# Antibody Fv variants against a DUF2098 domain-containing protein

The target is a DUF2098 domain-containing protein from unclassified Caudoviricetes.

Target sequence: MRGCSNEPRQRRSEMFKVGDRVRDIYSGDTGTIEELSMIEYKAIGAYVRVEPRGVVFIDSMRLEIVGKEDILSPRTREQLSEFILELETKRNIQLERKVAADKEIASLENLIEKLKNI

Starting Fv, numbered sequentially along each chain: VH: QVQLQESGPGLVKPSETLSLTCTVSGGSMINSLQFWGWIRQPPGKGLEWIGSILYSGYTLYNPSLKSRVTISVDTSKNQFSLKMNSMTAADTAVYYCARLTLIFEDEGRYTNTFIIDYWGQGTLVTVSS VL: QSALTQPPSVSGAPGQRVAISCTGSSANIGAGYYVHWYQQLPRTAPKLLIYGNDKRPSGVPDRFSGSQSGTSASLVITGLQPEDEADYFCQSYDSSISGIVFGTGTKVTVL

The predicted pose of the binder on its target:
């Protein structure tokens, strides 16, 4: 079975949370996320309760959010979407800063160790 | 590398609650692809899955036992536990703790497959008056 | 609840071939979930023998092989050895219970 090209897949991450209604785009199954599977800050999939089949693990690349219709006015929905995007941007900036800080700490530790061994 | 060890009483009176603890050594429980599970085996008989828990507390139970089973996890102690209420003679069995690891492929239709890659030694629990 | 059906026992002489069937349903093997196999030596915990229908973990001899077709799976032991005398269990995932399901178990006797 093949699902990848010879280049790394680049996909826009969807923001999944417990309770989301989702569909597996391969099988067409729909269900509710009961648990997320995260490695660091990257979602690799979810444990989804699919009626009547029970809980299945579905790879994040196969998940899409479904049936999430507006319970808010169109204007309020637009404002909420913009605010969510702002929060996601701020989160991503902080994640980049954390990675940079970790790299700098590693560099300093390496230099300290080299100087101790002169 | 990973080792699992059950602990708890080997004798339980009818109608009482079984309480077992599994201690995990040689590895971390902080992994969202690994469930920590309980499996039992009546003497001379087959294996029955009781339930499994992620380090986050997310738990799945065998429906036939769910009404009287509680599984919990304490990652600070590298332990998880089983409580089973209303024990009867039919519950006499060797109880195993285990690690259930999810196996999946990038686009396989069958991504919901768990192997049991580590088992505890097993502890016999006898239910007797 | 649901269990995968295995023969209660099979036997063979040293050096011979034995096969163990594992029969499921549309909720498990028939839905395409992998079959795994465990060997349980007397008075010990089970040990993973075959995973993903046909793959051997490191350290498992190549005389053990697995296969799957339709709603059934099979474990084959060739060149049967005295140390192969054990109980063997198949295992799959069952969507109707949202969990793992075991076979009824097969005792292999070496004559």
């Amino acid at each position: 079975m093949r699902g990848c090209s010879n280049e790394p897949r680049q996909r826009r991450s969807e923001m999944f949370k417990v309770g989301d209604r989702v569909r597996d785009i391969y099988s067409g199954d729909t269900g509710t996320i009961e648990e997320l599977s995260m490695i660091e800050y990257k979602a690799i999939g979810a444990y989804v309760r699919v009626e009547p089949r029970g809980v299945v693990f579905i790879d994040s690349m196969r998940l899409e959010i479904v049936g999430k219709e507006d319970i808010l006015s169109p204007r309020t929905r637009e404002q909420l979407s913009e605010f969510i995007l702002e929060l996601e941007t701020k989160r991503n900036i902080q994640l980049e800063r954390k990675v940079a800080a970790d790299k700098e700490i590693a560099s300093l530790e390496n230099l300290i160790e080299k100087l101790k061994n002169i | 590398q990973v080792q699992l060890q059950e602990s708890g009483p080997g004798l339980v009176k009818p109608s009482e609650t079984l309480s077992l603890t599994c201690t995990v050594s040689g590895g971390s429980m902080i992994n969202s692809l690994q469930f920590w599970g309980w499996i039992r085996q009546p003497p001379g008989k087959g294996l029955e899955w009781i339930g499994s828990i992620l380090y986050s507390g997310y738990t799945l139970y065998n429906p036939s036992l769910k009404s009287r089973v509680t599984i919990s996890v304490d990652t600070s102690k590298n332990q998880f536990s089983l409580k089973m209420n209303s024990m009867t003679a039919a519950d006499t069995a060797v109880y195993y703790c285990a690690r259930l690891t999810l196996i999946f492929e990038d686009e396989g239709r069958y991504t919901n497959t768990f192997i049991i890659d580590y088992w505890g030694q097993g502890t016999l629990v006898t239910v007797s008056s | 609840q649901s269990a995968l059906t295995q023969p209660p026992s099979v036997s063979g002489a040293p050096g011979q071939r034995v096969a163990i069937s594992c029969t499921g349903s549309s909720a498990n093997i028939g839905a395409g979930y992998y079959v795994h196999w465990y060997q349980q030596l007397p008075r010990t915990a089970p040990k993973l023998l075959i995973y993903g229908n046909d793959k051997r973990p490191s350290g498992v001899p190549d005389r053990f092989s697995g296969s799957q077709s339709g709603t059934s799976a099979s474990l084959v032991i060739t060149g049967l050895q005295p140390e192969d005398e054990a109980d063997y269990f198949c295992q799959s995932y069952d969507s109707s219970i949202s969990g793992i399901v075991f076979g009824t178990g097969t005792k292999v006797t070496v004559l």

All structures and changes in binding described here are computed predictions, not laboratory measurements.

1. Light-chain S95K replaces a CDR-L3 serine that rests against target R53. Affinity is expected to stay about the same, and the starting design remains the baseline. The lysine forms a salt bridge with target D29, contacts target R53 and V56, and makes a backbone hydrogen bond with target G54. Repulsion from the nearby positive charge of R53 may cancel these gains.

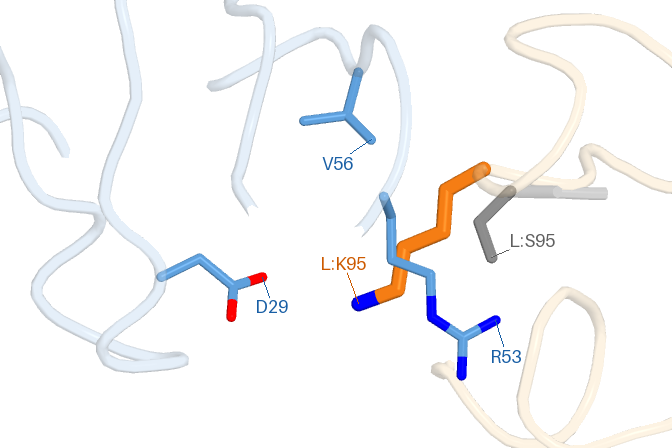
Light-chain S95K with target D29, R53 and V56, showing the old side chain in gray, the new one in orange and target residues in blue. Here and below, any dashes link polar atoms that lie close in one sampled model; the text counts only contacts that most of the models share.

2. Heavy-chain F104P + F114Y changes CDR-H3, where F104 lies against target F57 and F114 grazes target Y47. The pair is expected to enhance affinity and becomes the baseline. P104 has no stable contact with the target, and Y114 still only grazes Y47, so the contacts do not explain the gain. Proline may favor a useful loop shape, but neither replacement is tested alone.

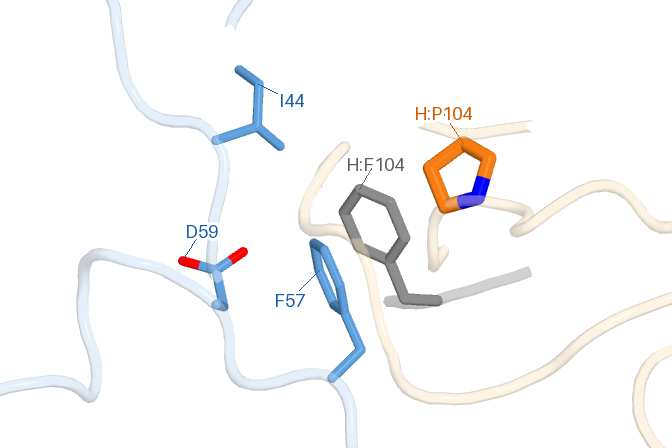
Heavy-chain F104P with target I44, F57 and D59.

3. Heavy-chain L33Y + light-chain Y33E alters a CDR-H1 leucine touching target F57 and a CDR-L1 tyrosine that skims target R53 and V56. A large reduction in affinity is expected, so the baseline stands. The variant cannot be placed confidently on the target. Tyrosine may be too bulky for the leucine's site, or glutamate may remove aromatic support from neighboring loops.

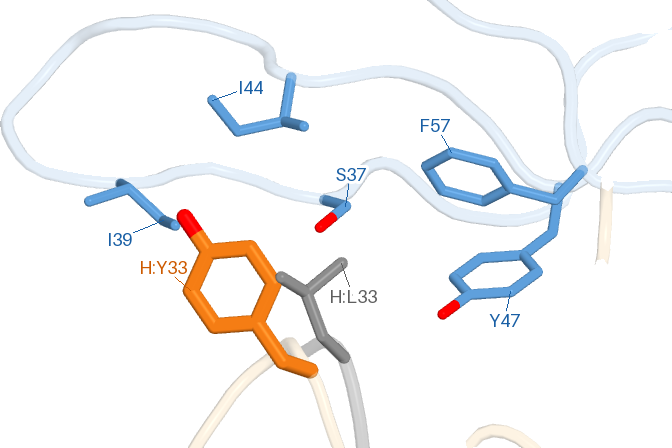
Heavy-chain L33Y, overlaid on the baseline pose, with target S37, I39, I44, Y47 and F57.

4. Heavy-chain L60G + light-chain Y33K replaces the CDR-H2 leucine lying against target V55 and the same tyrosine beside target R53 and V56. This variant is expected to reduce affinity sharply and is dropped. No reliable complex emerges. Glycine would give up a hydrophobic contact and might loosen the loop. Both charges have now fared poorly at light-chain 33, which could mean the ring matters, although each comes with another replacement.

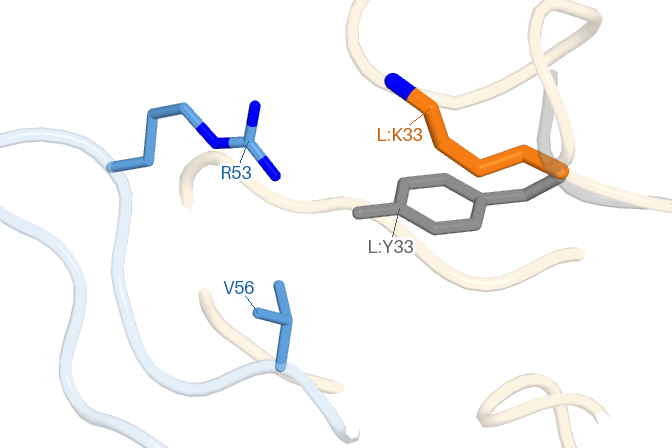
Light-chain Y33K, overlaid on the baseline pose, with target R53 and V56.

5. Heavy-chain S56L + Y114H changes a CDR-H2 serine hydrogen-bonded to target E35 and the CDR-H3 tyrosine at the edge of target Y47. Predicted affinity falls steeply, and neither replacement is kept. The binding geometry is uncertain. Leucine cannot supply the hydroxyl's bond to the carboxylate, while the smaller, more polar histidine may support CDR-H3 less well.

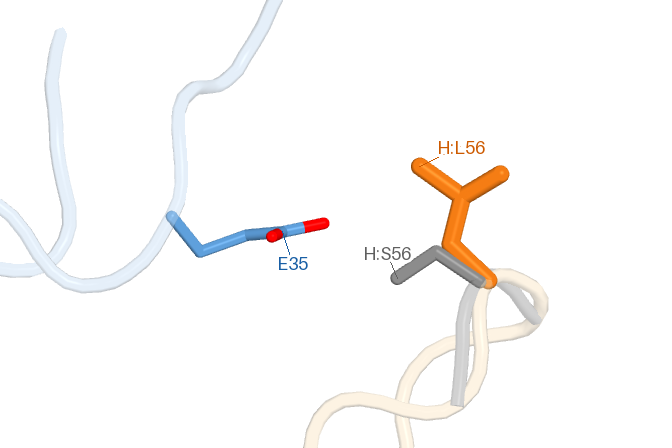
Heavy-chain S56L, overlaid on the baseline pose, with target E35.

6. Heavy-chain L54R + R109L replaces a CDR-H2 leucine resting on target Y47 and a CDR-H3 arginine hydrogen-bonded to target Y26. Together they are expected to enhance affinity, and both enter the baseline. R54 retains the Y47 contact, forms a salt bridge with target E35 and hydrogen-bonds to the backbone of target L36. L109 settles against target D59, M61 and R62. Elsewhere, heavy-chain L33 shifts from target F57 to I39, and heavy-chain S32 loses its backbone bond to Y47. The gain could come from pairing with the acidic E35, from exchanging a positive charge near R62 for nonpolar packing, or from both.

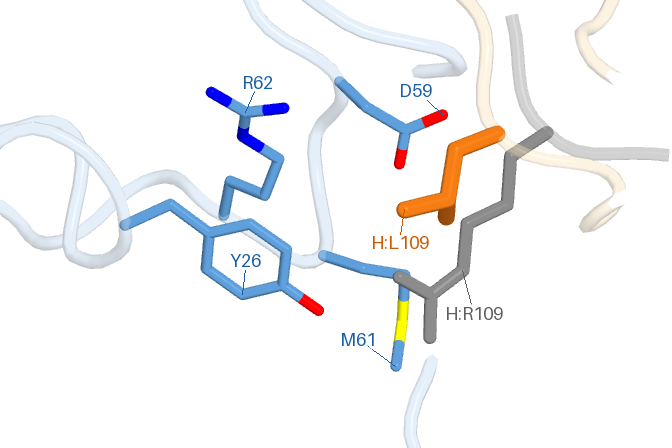
Heavy-chain R109L with target Y26, D59, M61 and R62.

7. Heavy-chain R54S + light-chain Y93F changes the arginine engaging target E35, L36 and Y47, along with a CDR-L3 tyrosine hydrogen-bonded to the backbone of target V55. The expected result is much lower affinity, leaving the baseline unchanged. S54 scarcely reaches E35, and F93 leans on target V56 without the bond to V55. The lost polar interactions probably account for the drop, though each chain's share is unknown.

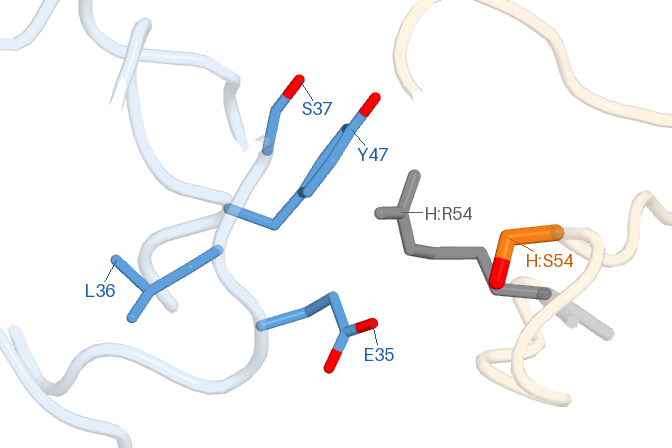
Heavy-chain R54S with target E35, L36, S37 and Y47.

8. Light-chain Y93V + S98G replaces CDR-L3 residues that both hydrogen-bond to the backbone of target V55, with S98 also packing against it. This pair is expected to reduce affinity greatly and is set aside. V93 makes no lasting contact, and G98 only brushes target R53 and V55. Light-chain S95 also loses the backbone bond it makes with target G54 in the baseline, while heavy-chain S32 gains packing against target M38. CDR-L3 appears to need its hydroxyl groups to hold this stretch of target backbone.

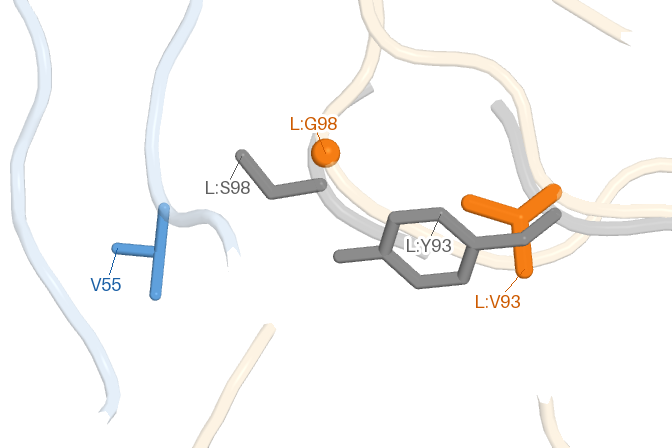
Light-chain Y93V + S98G with target V55, the baseline binder overlaid on the variant's pose.

9. Heavy-chain S32L + Y58H involves CDR-H1 and CDR-H2. S32 sits against target S37 and hydrogen-bonds with it and with the backbone of target M38, while Y58 bonds to target E34 and lies across target E34, E35 and Y47. Affinity is expected to be far lower, and the baseline holds. With no dependable pose, the cause is open: leucine may crowd the target strand, or histidine may lack the tyrosine's reach and surface.

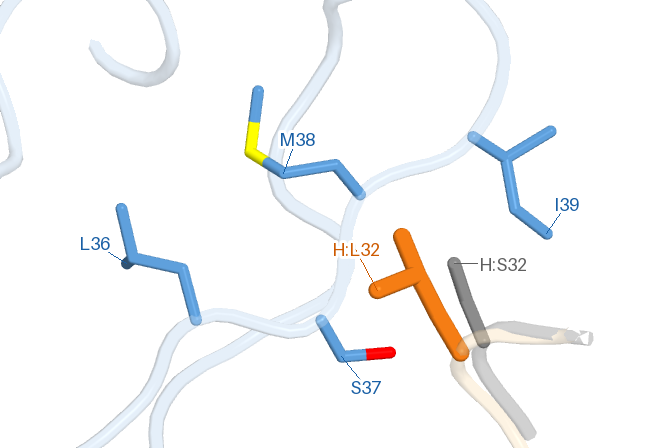
Heavy-chain S32L, overlaid on the baseline pose, with target L36, S37, M38 and I39.

10. Heavy-chain F35W enlarges a CDR-H1 aromatic residue that packs against target Y47. The replacement is expected to enhance affinity and joins the baseline. Tryptophan preserves the packing and adds a hydrogen bond to Y47. Here the gain belongs to a single replacement, and the likely reason is the indole NH, a donor that phenylalanine lacks and that suits a tyrosine hydroxyl.

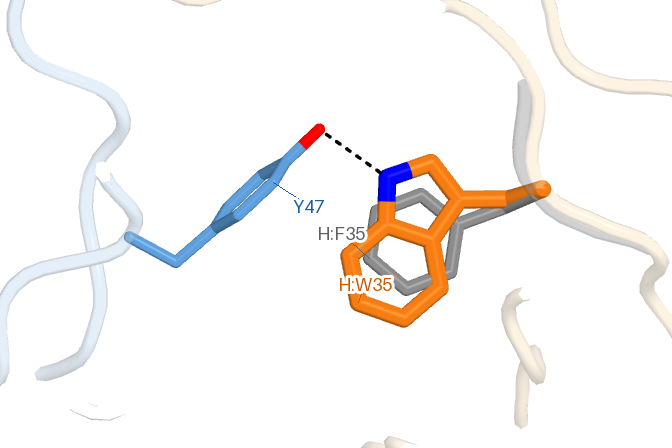
Heavy-chain F35W with target Y47, the earlier binder overlaid on the variant's pose.

11. Heavy-chain N112D + light-chain S95T makes modest changes to both CDR3 loops. N112 contacts target V56 and F57 and bonds to the F57 backbone, while S95 shares a backbone hydrogen bond with target G54. The variant is expected to reduce affinity markedly and is discarded. D112 keeps the asparagine's contacts, but T95 loses the bond and merely skims G54 and V56. Burying a carboxylate beside hydrophobic residues may be costly, or threonine's branching may displace CDR-L3.

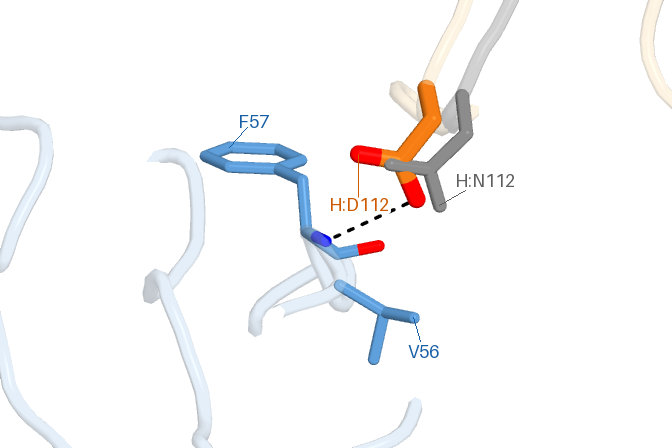
Heavy-chain N112D with target V56 and F57.

12. Heavy-chain S56Y puts an aromatic ring in place of the serine bonded to target E35. A large loss of affinity is predicted, so serine stays. The variant has no trustworthy bound structure. Tyrosine retains a hydroxyl but carries it much farther from the backbone, which suggests that this site needs a short polar side chain. The result with leucine in variant 5 is consistent with that.

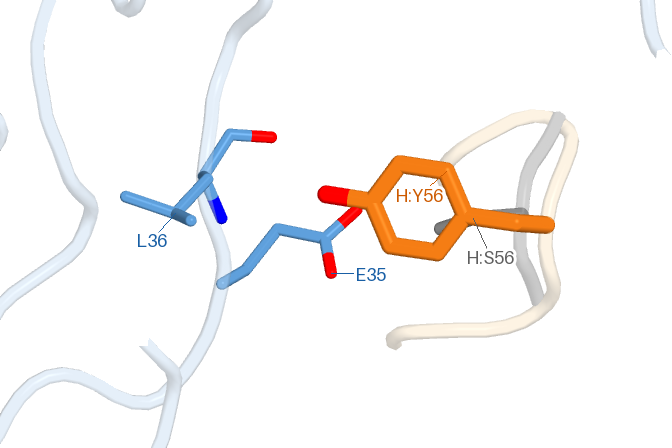
Heavy-chain S56Y, overlaid on the baseline pose, with target E35 and L36.

13. Heavy-chain Y114H + light-chain S98R replaces a tyrosine in marginal contact with target Y47 and F57, and the serine that touches target V55 and bonds to its backbone. The combination is expected to reduce affinity substantially and is not carried forward. Its position on the target is unresolved. Arginine may not fit the serine's space, though Y114H, shared with variant 5, could also be responsible.

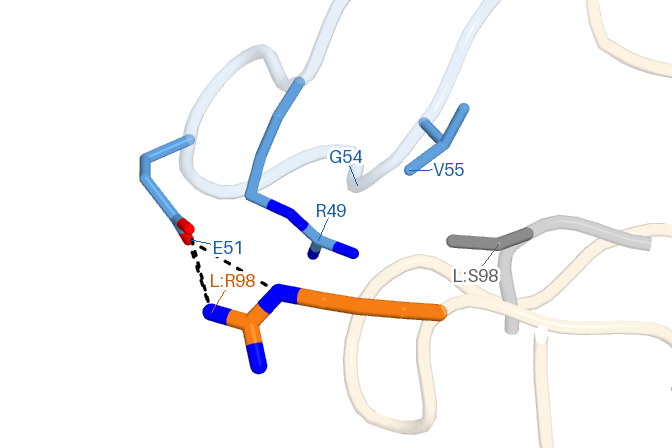
Light-chain S98R with target R49, E51, G54 and V55.

14. Light-chain S98W changes only that serine next to target V55. Expected affinity drops far below that of the baseline, which is retained. No convincing pose is found, but the indole probably crowds the target and forfeits the serine's hydrogen bond. Alongside the glycine and arginine variants, this points to a need for both small size and a hydroxyl.

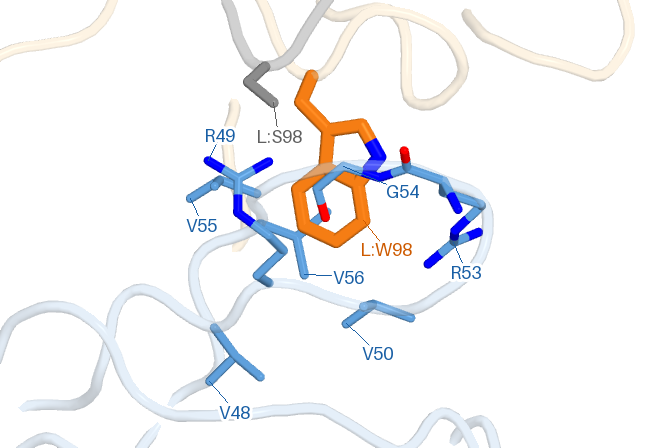
Light-chain S98W, overlaid on the baseline pose, with target V48, R49, V50 and R53 through V56.

The best design overall is variant 10, which carries heavy-chain F35W + L54R + F104P + R109L + F114Y and the original light chain. It is expected to enhance affinity greatly over the starting design, and its modelled interface is moderately confident.

Final Fv: VH: QVQLQESGPGLVKPSETLSLTCTVSGGSMINSLQWWGWIRQPPGKGLEWIGSIRYSGYTLYNPSLKSRVTISVDTSKNQFSLKMNSMTAADTAVYYCARLTLIPEDEGLYTNTYIIDYWGQGTLVTVSS VL: QSALTQPPSVSGAPGQRVAISCTGSSANIGAGYYVHWYQQLPRTAPKLLIYGNDKRPSGVPDRFSGSQSGTSASLVITGLQPEDEADYFCQSYDSSISGIVFGTGTKVTVL

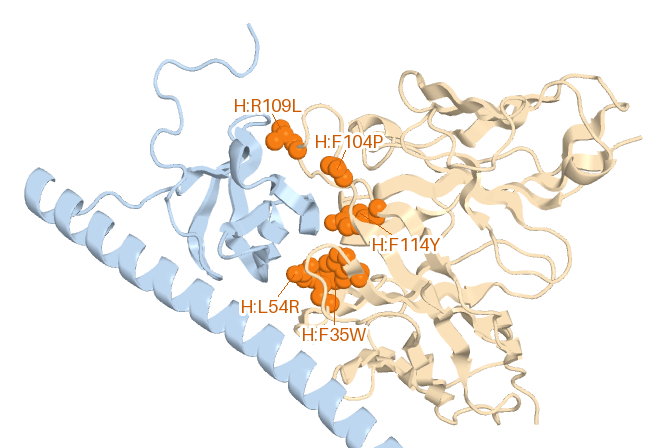
The final complex, with the target in pale blue, the binder in pale orange and side chains that differ from the start as orange spheres.

The predictions favor a binder that meets target E34, E35 and Y47 with hydrogen-bond donors and aromatic surfaces. On the heavy chain, that means tryptophan at 35, arginine at 54, a compact serine at 56 and tyrosine at 58. Next to them, heavy-chain S32 follows target S37 and M38, and L33 covers target I39.

Along target G54 to F57, they favor neutral polar residues that bond to the target backbone: light-chain Y93, S95 and S98, and heavy-chain N112. Heavy-chain L60 and L102 add hydrophobic cover for target V55 and F57. Further along, heavy-chain L109 lies against target Y26, D59 and M61, while heavy-chain Y110 contacts target I44 and F57 and bonds through its backbone to D59.

The clearest thing to avoid is a bulky side chain at heavy-chain 56 or light-chain 98. Paired replacements argue less directly against removing the CDR-L3 hydroxyls, shortening heavy-chain R54 or L60, enlarging heavy-chain S32 or L33, placing histidine at heavy-chain 58 or 114, and introducing charge at heavy-chain 112 or light-chain 33.